# Mutations in an antibody Fv modelled against the KH domain of KhpB

The target was the KH domain of the RNA-binding protein KhpB from *Streptococcus pneumoniae*.

Target sequence: EQVATEVMAYVQTIIDDMDVEATLSNDYNRRSINLQIDTNEPGRIIGYHGKVLKALQLLAQNYLYNRYSRTFYVTINV

Starting Fv, numbered sequentially along each chain: VH: QVQLKESGPGLVAPSQSLSITCTVSGFPLANYGINWVRQPPGKGLEWLGMIILEDFTAYNSALKSRLSISKDNSKSQVFLKMNSLHTDDTARYYCARFFVFGMDYWGQGTTLTVSS VL: DIQMTQSPASLSASVGETVTITCRASGNIKNRLAWYQQKQGKSPQLLVYYANTLADGVPSRFSGSGSGTQYSLKINSLQPEDFGSYYCQHGSIFSQTFGGGTKLEIK

Predicted complex (target, then binder):
């Protein structure tokens, strides 16, 4: 819902900063949020040994932790 | 609560190296990015670099050849190293926590003077 | 790298006045802009992030606005504690760039 939409927008902003064309979608169940990234350049989102994706995951989770009193969890897939 | 504190040598001779430590508390360092920023006396703020993961770092392009940022999550410490110091490197050095493309918590800063 | 041009460099105003500080980016930064207050001798403090979101605890007399390459910080009804220096900052996961700063002094 609103929380999933907000964190998806934040992640979209980061990806736009990387100059990668991508489409994001979300689904959710209770407090678990899944973001799907669809792109022609998945290697740029994943990075060497997954480091870029790990950074995206960390930043998204920190956004949720600091913005909401209830704990929400986000998982990002490419 | 969230705190960051810088500690460094205070006075260093030109051509030597700087090592400053940022010690954090009130949040798990492993889960947050940390920026380094400096401010020469009477002047504005200059970003030096940041570390989000142990191997995910970024640096000011003008200073990149002289800078290295690392961290030890178990000690809650982030390290700034700068080589080949000049008198122009005299400044107050801050560490600050990354949040939503900004810096939500700052340390008090530590002064470095580069002088013979 | 994005360059940030902040204006004015200095500004004198009286308590109760409204002031506006502006920043121009060399390219579209898509609202990835923050504003900071720095009182003399102190560390900067976050006022606004993501162009127009007030940080926790910041009085509502502060507001951020703008889009694309042009951004502003507005301070309504200045209080004695608002005098000091202000900085804008563009941010990304790859670099951060500060504006040159604005010194806000009491008239």
């Amino acid at each position: 819902e609103q929380v999933a939409t907000e964190v998806m927008a934040y992640v979209q902003t980061i990806i736009d900063d990387m100059d990668v064309e991508a489409t994001l979608s979300n689904d959710y169940n209770r407090r678990s949020i899944n973001l799907q990234i669809d792109t022609n350049e998945p290697g740029r989102i994943i990075g060497y040994h997954g480091k870029v994706l790990k950074a995206l995951q960390l930043l998204a989770q920190n956004y949720l932790y600091n913005r909401y009193s209830r704990t929400f969890y986000v998982t990002i897939n490419v | 609560q969230v705190q960051l504190k810088e500690s460094g040598p205070g006075l260093v001779a030109p051509s030597q190296s700087l090592s400053i430590t940022c010690t954090v508390s009130g949040f798990p360092l492993a889960n947050y990015g940390i920026n380094w920023v400096r401010q020469p006396p009477g002047k504005g703020l200059e970003w030096l670099g940041m570390i989000i993961l142990e191997d995910f770092t970024a640096y000011n392009s003008a200073l990149k050849s002289r800078l290295s940022i690392s961290k030890d999550n178990s000690k809650s410490q982030v390290f700034l190293k700068m080589n080949s110091l000049h008198t122009d490197d005299t400044a107050r050095y801050y560490c600050a926590r990354f949040f939503v493309f900004g810096m939500d918590y700052w340390g008090q800063g530590t002064t470095l003077t580069v002088s013979s | 790298d994005i360059q940030m041009t902040q204006s004015p460099a200095s500004l004198s105003a009286s308590v109760g006045e409204t002031v506006t500080i502006t920043c121009r980016a060399s390219g579209n930064i898509k609202n990835r802009l923050a504003w900071y207050q720095q009182k003399q001798g102190k560390s900067p403090q976050l006022l606004v992030y993501y162009a127009n979101t007030l940080a926790d605890g910041v009085p509502s007399r502060f507001s951020g606005s703008g889009s694309g390459t042009q951004y502003s910080l507005k301070i309504n009804s200045l209080q004695p504690e608002d005098f000091g220096s202000y900085y804008c900052q563009h941010g990304s996961i790859f670099s951060q760039t500060f504006g040159g700063g604005t010194k806000l002094e009491i008239k």

All structures and outcomes described here were computed, and none rests on a binding measurement.

## Heavy Phe56Tyr + Met103Leu

With heavy Phe56Tyr + Met103Leu, predicted affinity fell below that of the starting design, which remained the working design. In CDR-H2, tyrosine covered target Lys51, Val52 and Ala55 just as phenylalanine had, while CDR-H3 position 103 made no lasting contact either way. Light Tyr49 lost its hydrogen bond to target Arg67 and light Phe94 left target Asp17, distant changes that neither mutation readily explained.

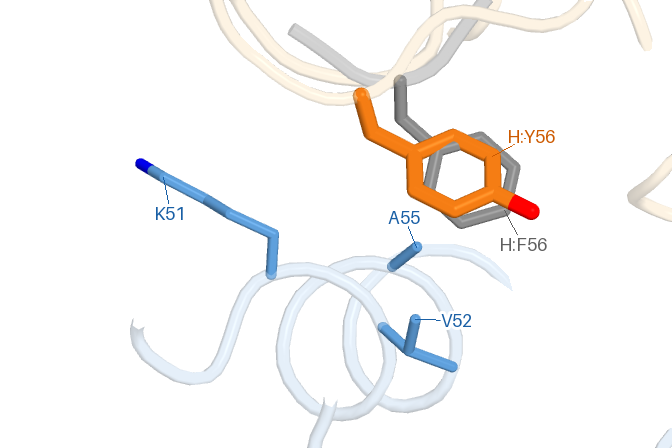
Heavy Phe56Tyr beside target Lys51, Val52 and Ala55, with the old side chain gray, the new one orange and target residues blue. Dashes in these pictures mark polar contacts in a single prediction; the description keeps to bonds found in a majority of the models.

## Heavy Tyr32Pro + Leu53Phe

The modelled interface deteriorated with heavy Tyr32Pro + Leu53Phe. In CDR-H1, proline gave up the tyrosine's packing against target Asn62 and its hydrogen bond to Asn66. Heavy Phe53 shifted from the leucine's site at target Lys54 and Ala55 to Ile14, Ala55, Leu56 and Leu59, while heavy Phe56 left target Val52 and Ala55. The Fv appeared to have settled into a different, less favorable pose.

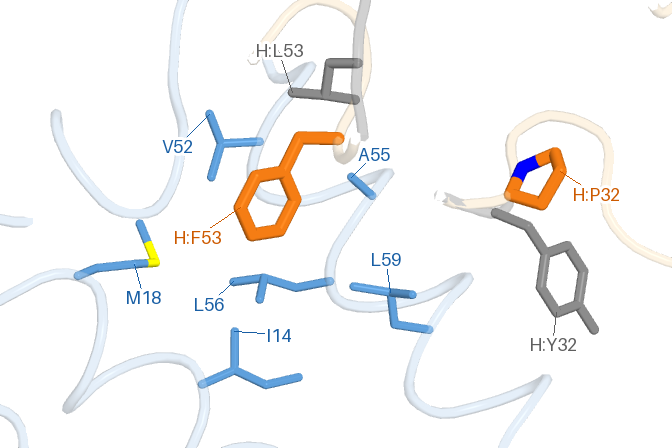
Heavy Leu53Phe and Tyr32Pro with target Ile14, Ala55, Leu56 and Leu59, the old binder superimposed on the new pose.

## Heavy Tyr32Phe + Phe101Gln

Heavy Tyr32Phe + Phe101Gln was predicted to bind far worse, and the variant could not be placed reliably on the target. Phenylalanine lacked the hydroxyl suited to bonding with target Asn66, and glutamine put a polar amide where the CDR-H3 ring had rested against target Tyr10, Thr13 and Ile14. Either loss may have been responsible.

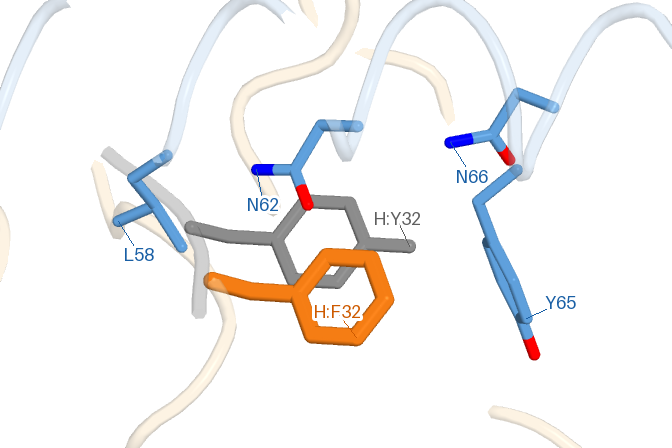
Heavy Tyr32Phe near target Leu58, Asn62, Tyr65 and Asn66.

## Light Arg32Gln + Ile93Val

Light Arg32Gln + Ile93Val strengthened the modelled interaction and became the working design. In CDR-L1, glutamine stayed against target Thr13 and replaced the arginine's salt bridge to Asp17 with a hydrogen bond, while light Lys30 took over the salt bridge. In CDR-L3, valine retained target Ile14 but lost Met18 and a backbone hydrogen bond to Asp17. The smaller residues may have allowed a better arrangement around that aspartate.

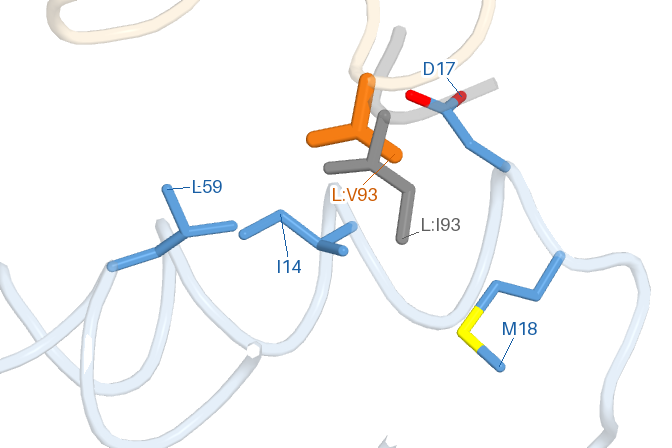
Light Ile93Val among target Ile14, Asp17, Met18 and Leu59.

## Heavy Phe99Val

Predicted affinity rose with heavy Phe99Val, which was carried forward. Valine preserved this CDR-H3 position's contact with target Asn66. Heavy Val100 now also reached target Asn66, heavy Ile52 met target Leu58, and light Lys30 met target Asp16, although heavy Tyr32 lost its hydrogen bond. Removing the bulky ring probably let the surrounding loops fit more closely.

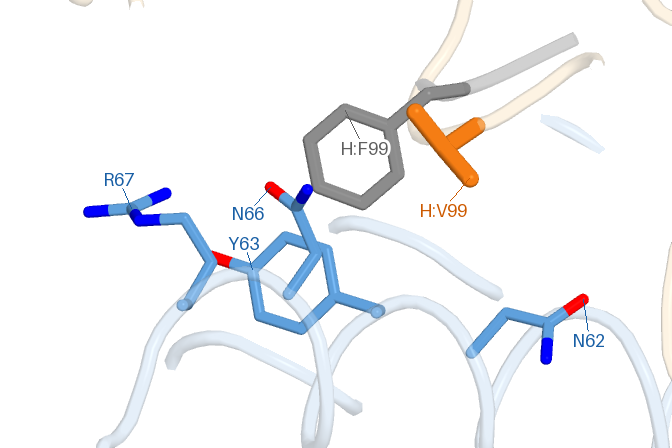
Heavy Phe99Val facing target Asn62, Tyr63, Asn66 and Arg67.

## Heavy Phe56Arg + light Tyr50Asp

The predicted effect of heavy Phe56Arg + light Tyr50Asp was strongly negative, and no dependable pose emerged. In the working design, heavy Phe56 lay against target Val52 and Ala55, and light Tyr50 in CDR-L2 against target Tyr10 and Tyr63. Charged side chains were plausibly poor substitutes on these largely nonpolar surfaces.

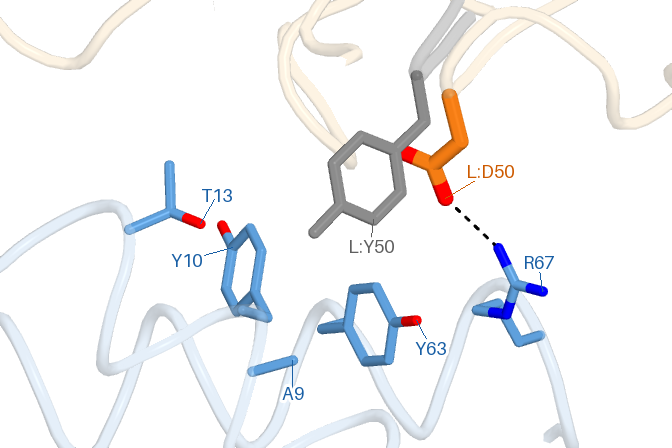
Light Tyr50Asp near target Tyr10, Thr13, Tyr63 and Arg67.

## Heavy Gly33Ala + light Thr53Leu

The modelled interface improved with heavy Gly33Ala + light Thr53Leu, and both mutations were retained. The new CDR-H1 methyl group grazed target Leu58, where glycine had made no lasting contact. In CDR-L2, leucine turned a marginal contact with target Arg67 into firm packing. Heavy Val99 gained target Asn62, while heavy Phe98 left target Leu59. Modest additions of nonpolar surface may have accounted for the gain.

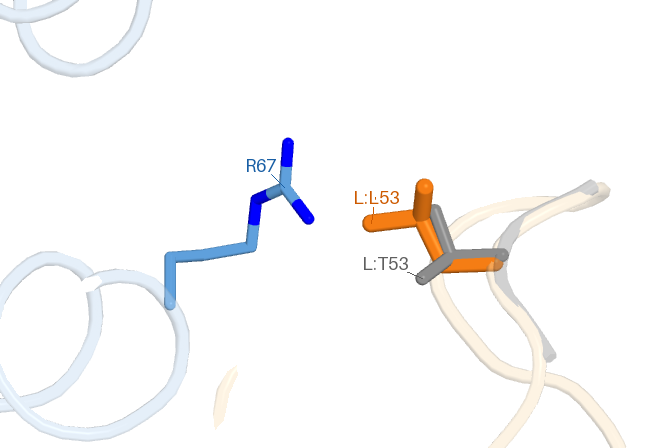
Light Thr53Leu beside target Arg67.

## Heavy Asn31Gln + light Asn31Asp

Heavy Asn31Gln + light Asn31Asp left predicted affinity essentially unchanged, so the working design stood. The heavy CDR-H1 residue kept its backbone hydrogen bond to target Asn62, and the light CDR-L1 residue remained out of steady contact. Heavy Asp55 came against target Lys51, without evident benefit.

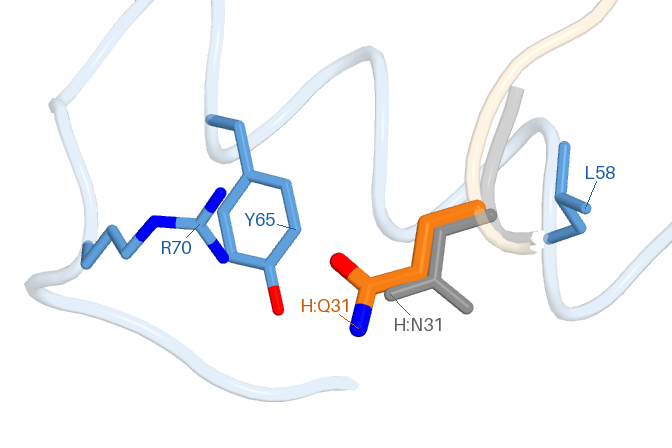
Heavy Asn31Gln near target Leu58, Tyr65 and Arg70.

## Heavy Leu53Phe + Phe101Tyr

With heavy Leu53Phe + Phe101Tyr, the modelled interaction became much weaker and the pose uncertain. Leucine had fitted against target Lys54 and Ala55, and phenylalanine against Tyr10, Thr13 and Ile14. Both replacements were larger and may have crowded these helical surfaces.

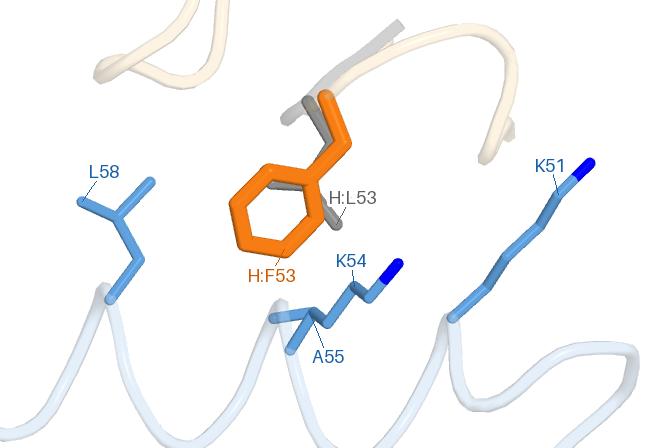
Heavy Leu53Phe near target Lys51, Lys54, Ala55 and Leu58.

## Heavy Ala33Leu + Phe101Tyr

Heavy Ala33Leu + Phe101Tyr was predicted to bind worse than the working design. Leucine pressed against target Leu58 and Leu59, but heavy Ile52 lost those same partners, suggesting that one residue had displaced the other. Heavy Tyr101 kept only target Tyr10, perhaps because its hydroxyl was poorly accommodated near Thr13 and Ile14.

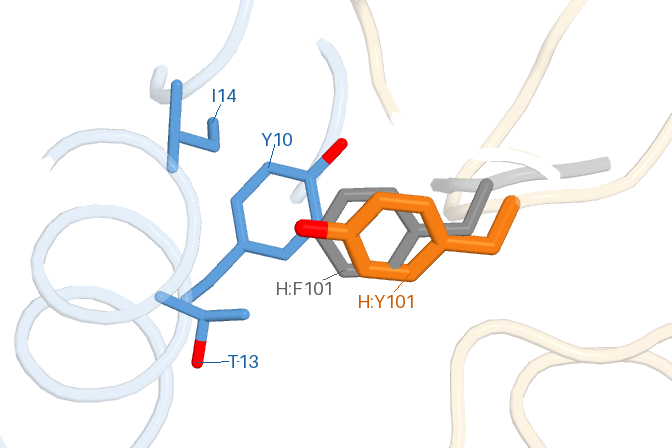
Heavy Phe101Tyr beside target Tyr10, Thr13 and Ile14.

## Light Gln32His

Light Gln32His alone lowered predicted affinity sharply. Histidine stayed against target Thr13 and hydrogen-bonded to it, but gave up the glutamine's bond to Asp17. Light Lys30 also left target Asp16, while heavy Val99 and Val100 lost target Asn62 and Tyr10, respectively. The rigid ring seemed unable to reproduce the geometry of the flexible amide.

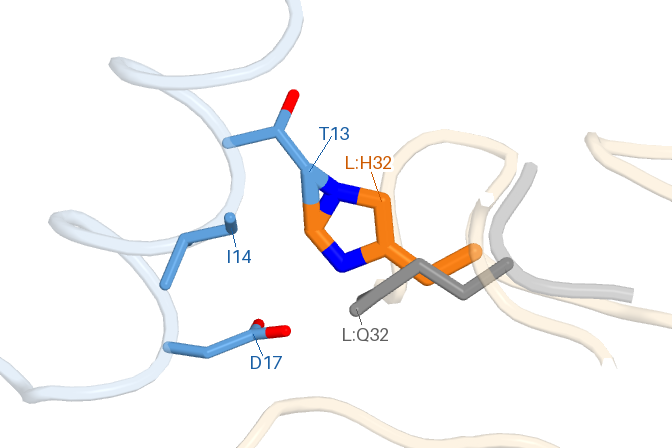
Light Gln32His with target Thr13, Ile14 and Asp17.

## Heavy Asn31Gln + Ala58Leu

The predicted effect of heavy Asn31Gln + Ala58Leu was positive, and this variant became the working design. Glutamine kept the backbone bond to target Asn62 and added a hydrogen bond to Arg70, in a target loop. Heavy position 58, in CDR-H2, made no lasting contact before or after, but nearby heavy Leu53 and Asp55 engaged target Lys51 through packing and a backbone hydrogen bond, respectively. Heavy Phe98 also regained target Leu59, which heavy Ile52 lost. Since heavy Asn31Gln had brought no gain in its earlier pairing, it could not be credited alone.

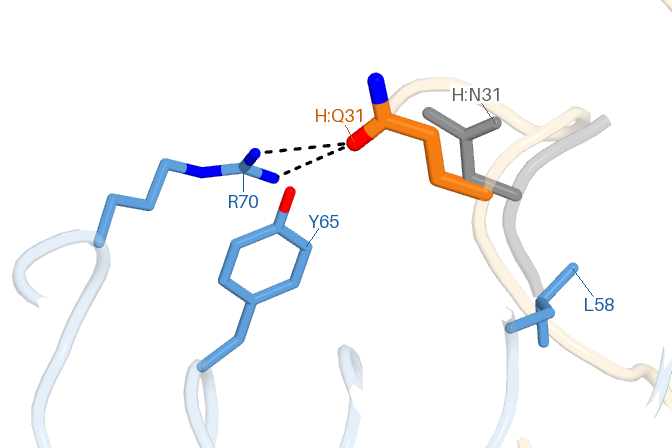
Heavy Asn31Gln alongside target Leu58, Tyr65 and Arg70.

## Heavy Ala33Ser + Phe56Gly

The modelled interface deteriorated severely with heavy Ala33Ser + Phe56Gly, leaving no trustworthy pose. Glycine removed the ring that had covered target Lys51, Val52 and Ala55, while serine added a hydroxyl where alanine had brushed Leu58, Leu59 and Asn62. Losing the ring seemed the greater disruption, although the mutations were not separated.

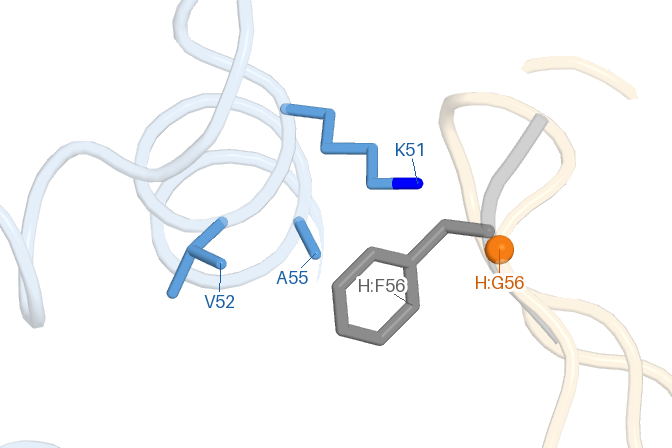
Heavy Phe56Gly with target Lys51, Val52 and Ala55, the variant superimposed on the earlier design's pose.

## Heavy Phe56Trp + light Lys30Thr

Predicted affinity fell with heavy Phe56Trp + light Lys30Thr. Tryptophan retained target Val52 and Ala55 but lost Lys51. Threonine, short and uncharged, only skimmed target Thr13, forfeiting the lysine's packing against Asp16 and salt bridge to Asp17, a plausible source of the decline. The bond between heavy Gln31 and target Arg70 also disappeared.

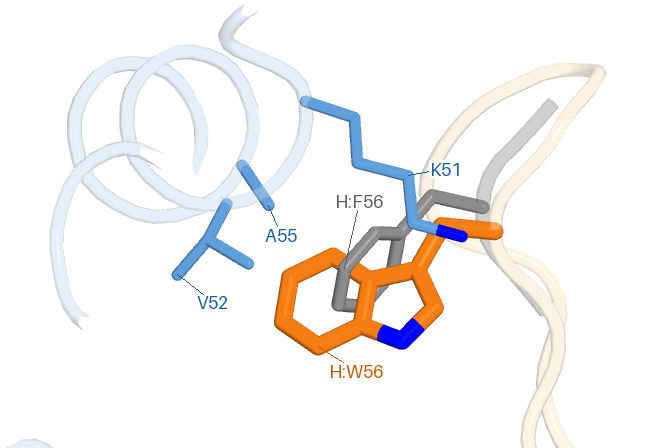
Heavy Phe56Trp beside target Lys51, Val52 and Ala55.

## Light Gln32Arg + Val93Ile

Light Gln32Arg + Val93Ile, which restored the starting residues, was predicted to bind much worse. Arginine recovered its salt bridge to target Asp17 and bonded to the Thr13 backbone, but light Lys30 lost target Asp16 and Asp17. Isoleucine kept target Ile14 and exchanged Leu59 for Met18. Arginine and lysine apparently competed for the aspartate, though the isoleucine may also have contributed.

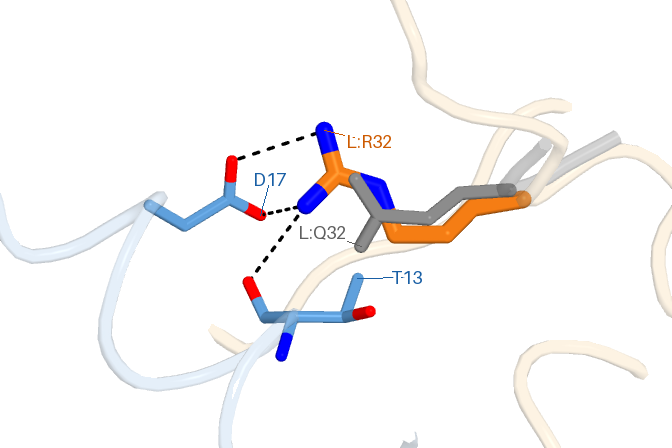
Light Gln32Arg with target Thr13 and Asp17.

## The resulting design and the preferences of the target

The best design carried heavy Asn31Gln + Gly33Ala + Ala58Leu + Phe99Val and light Arg32Gln + Thr53Leu + Ile93Val. It was predicted to bind far better than the starting Fv, with a confidently modelled interface.

Final sequence: VH: QVQLKESGPGLVAPSQSLSITCTVSGFPLAQYAINWVRQPPGKGLEWLGMIILEDFTLYNSALKSRLSISKDNSKSQVFLKMNSLHTDDTARYYCARFVVFGMDYWGQGTTLTVSS VL: DIQMTQSPASLSASVGETVTITCRASGNIKNQLAWYQQKQGKSPQLLVYYANLLADGVPSRFSGSGSGTQYSLKINSLQPEDFGSYYCQHGSVFSQTFGGGTKLEIK

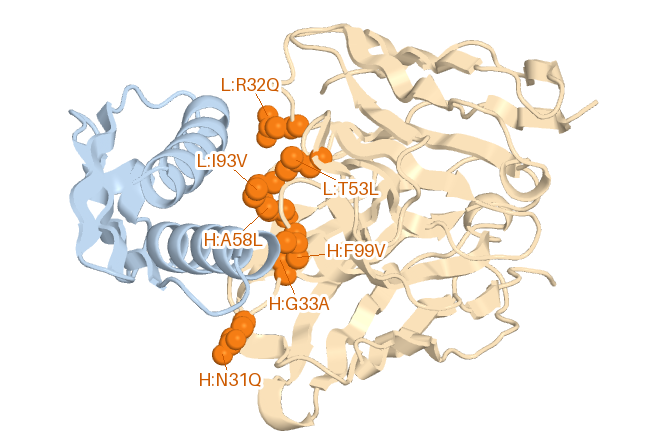
The final complex, with the target pale blue, the binder pale orange and side chains that differ from the start as orange spheres.

The predictions favored closely fitted nonpolar side chains across the target's helices. Heavy Phe56 covered target Lys51, Val52 and Ala55, flanked by heavy Ile52 and Leu53, while heavy Phe101 covered target Tyr10, Thr13 and Ile14. Small residues suited heavy positions 33 and 99, with alanine near target Leu58 and valine against target Asn62 and Asn66. Light Tyr50 and heavy Val100 engaged target Tyr10 and Tyr63, light Val93 met target Ile14 and Leu59, and light Leu53 lay against target Arg67.

Among polar contacts, the models favored a lysine at light position 30 and a neutral glutamine at light position 32, both bonding to target Asp17. Heavy Gln31 linked target Asn62 and Arg70.

The predictions argued most directly against histidine at light position 32, and against restoring light Arg32 together with Ile93. Every variant that replaced heavy Tyr32, Leu53, Phe56 or Phe101, or light Lys30 or Tyr50, also fared worse, although always with a second mutation present. Overall, the models favored keeping these anchors and avoiding added bulk or charge on the nonpolar patches they covered.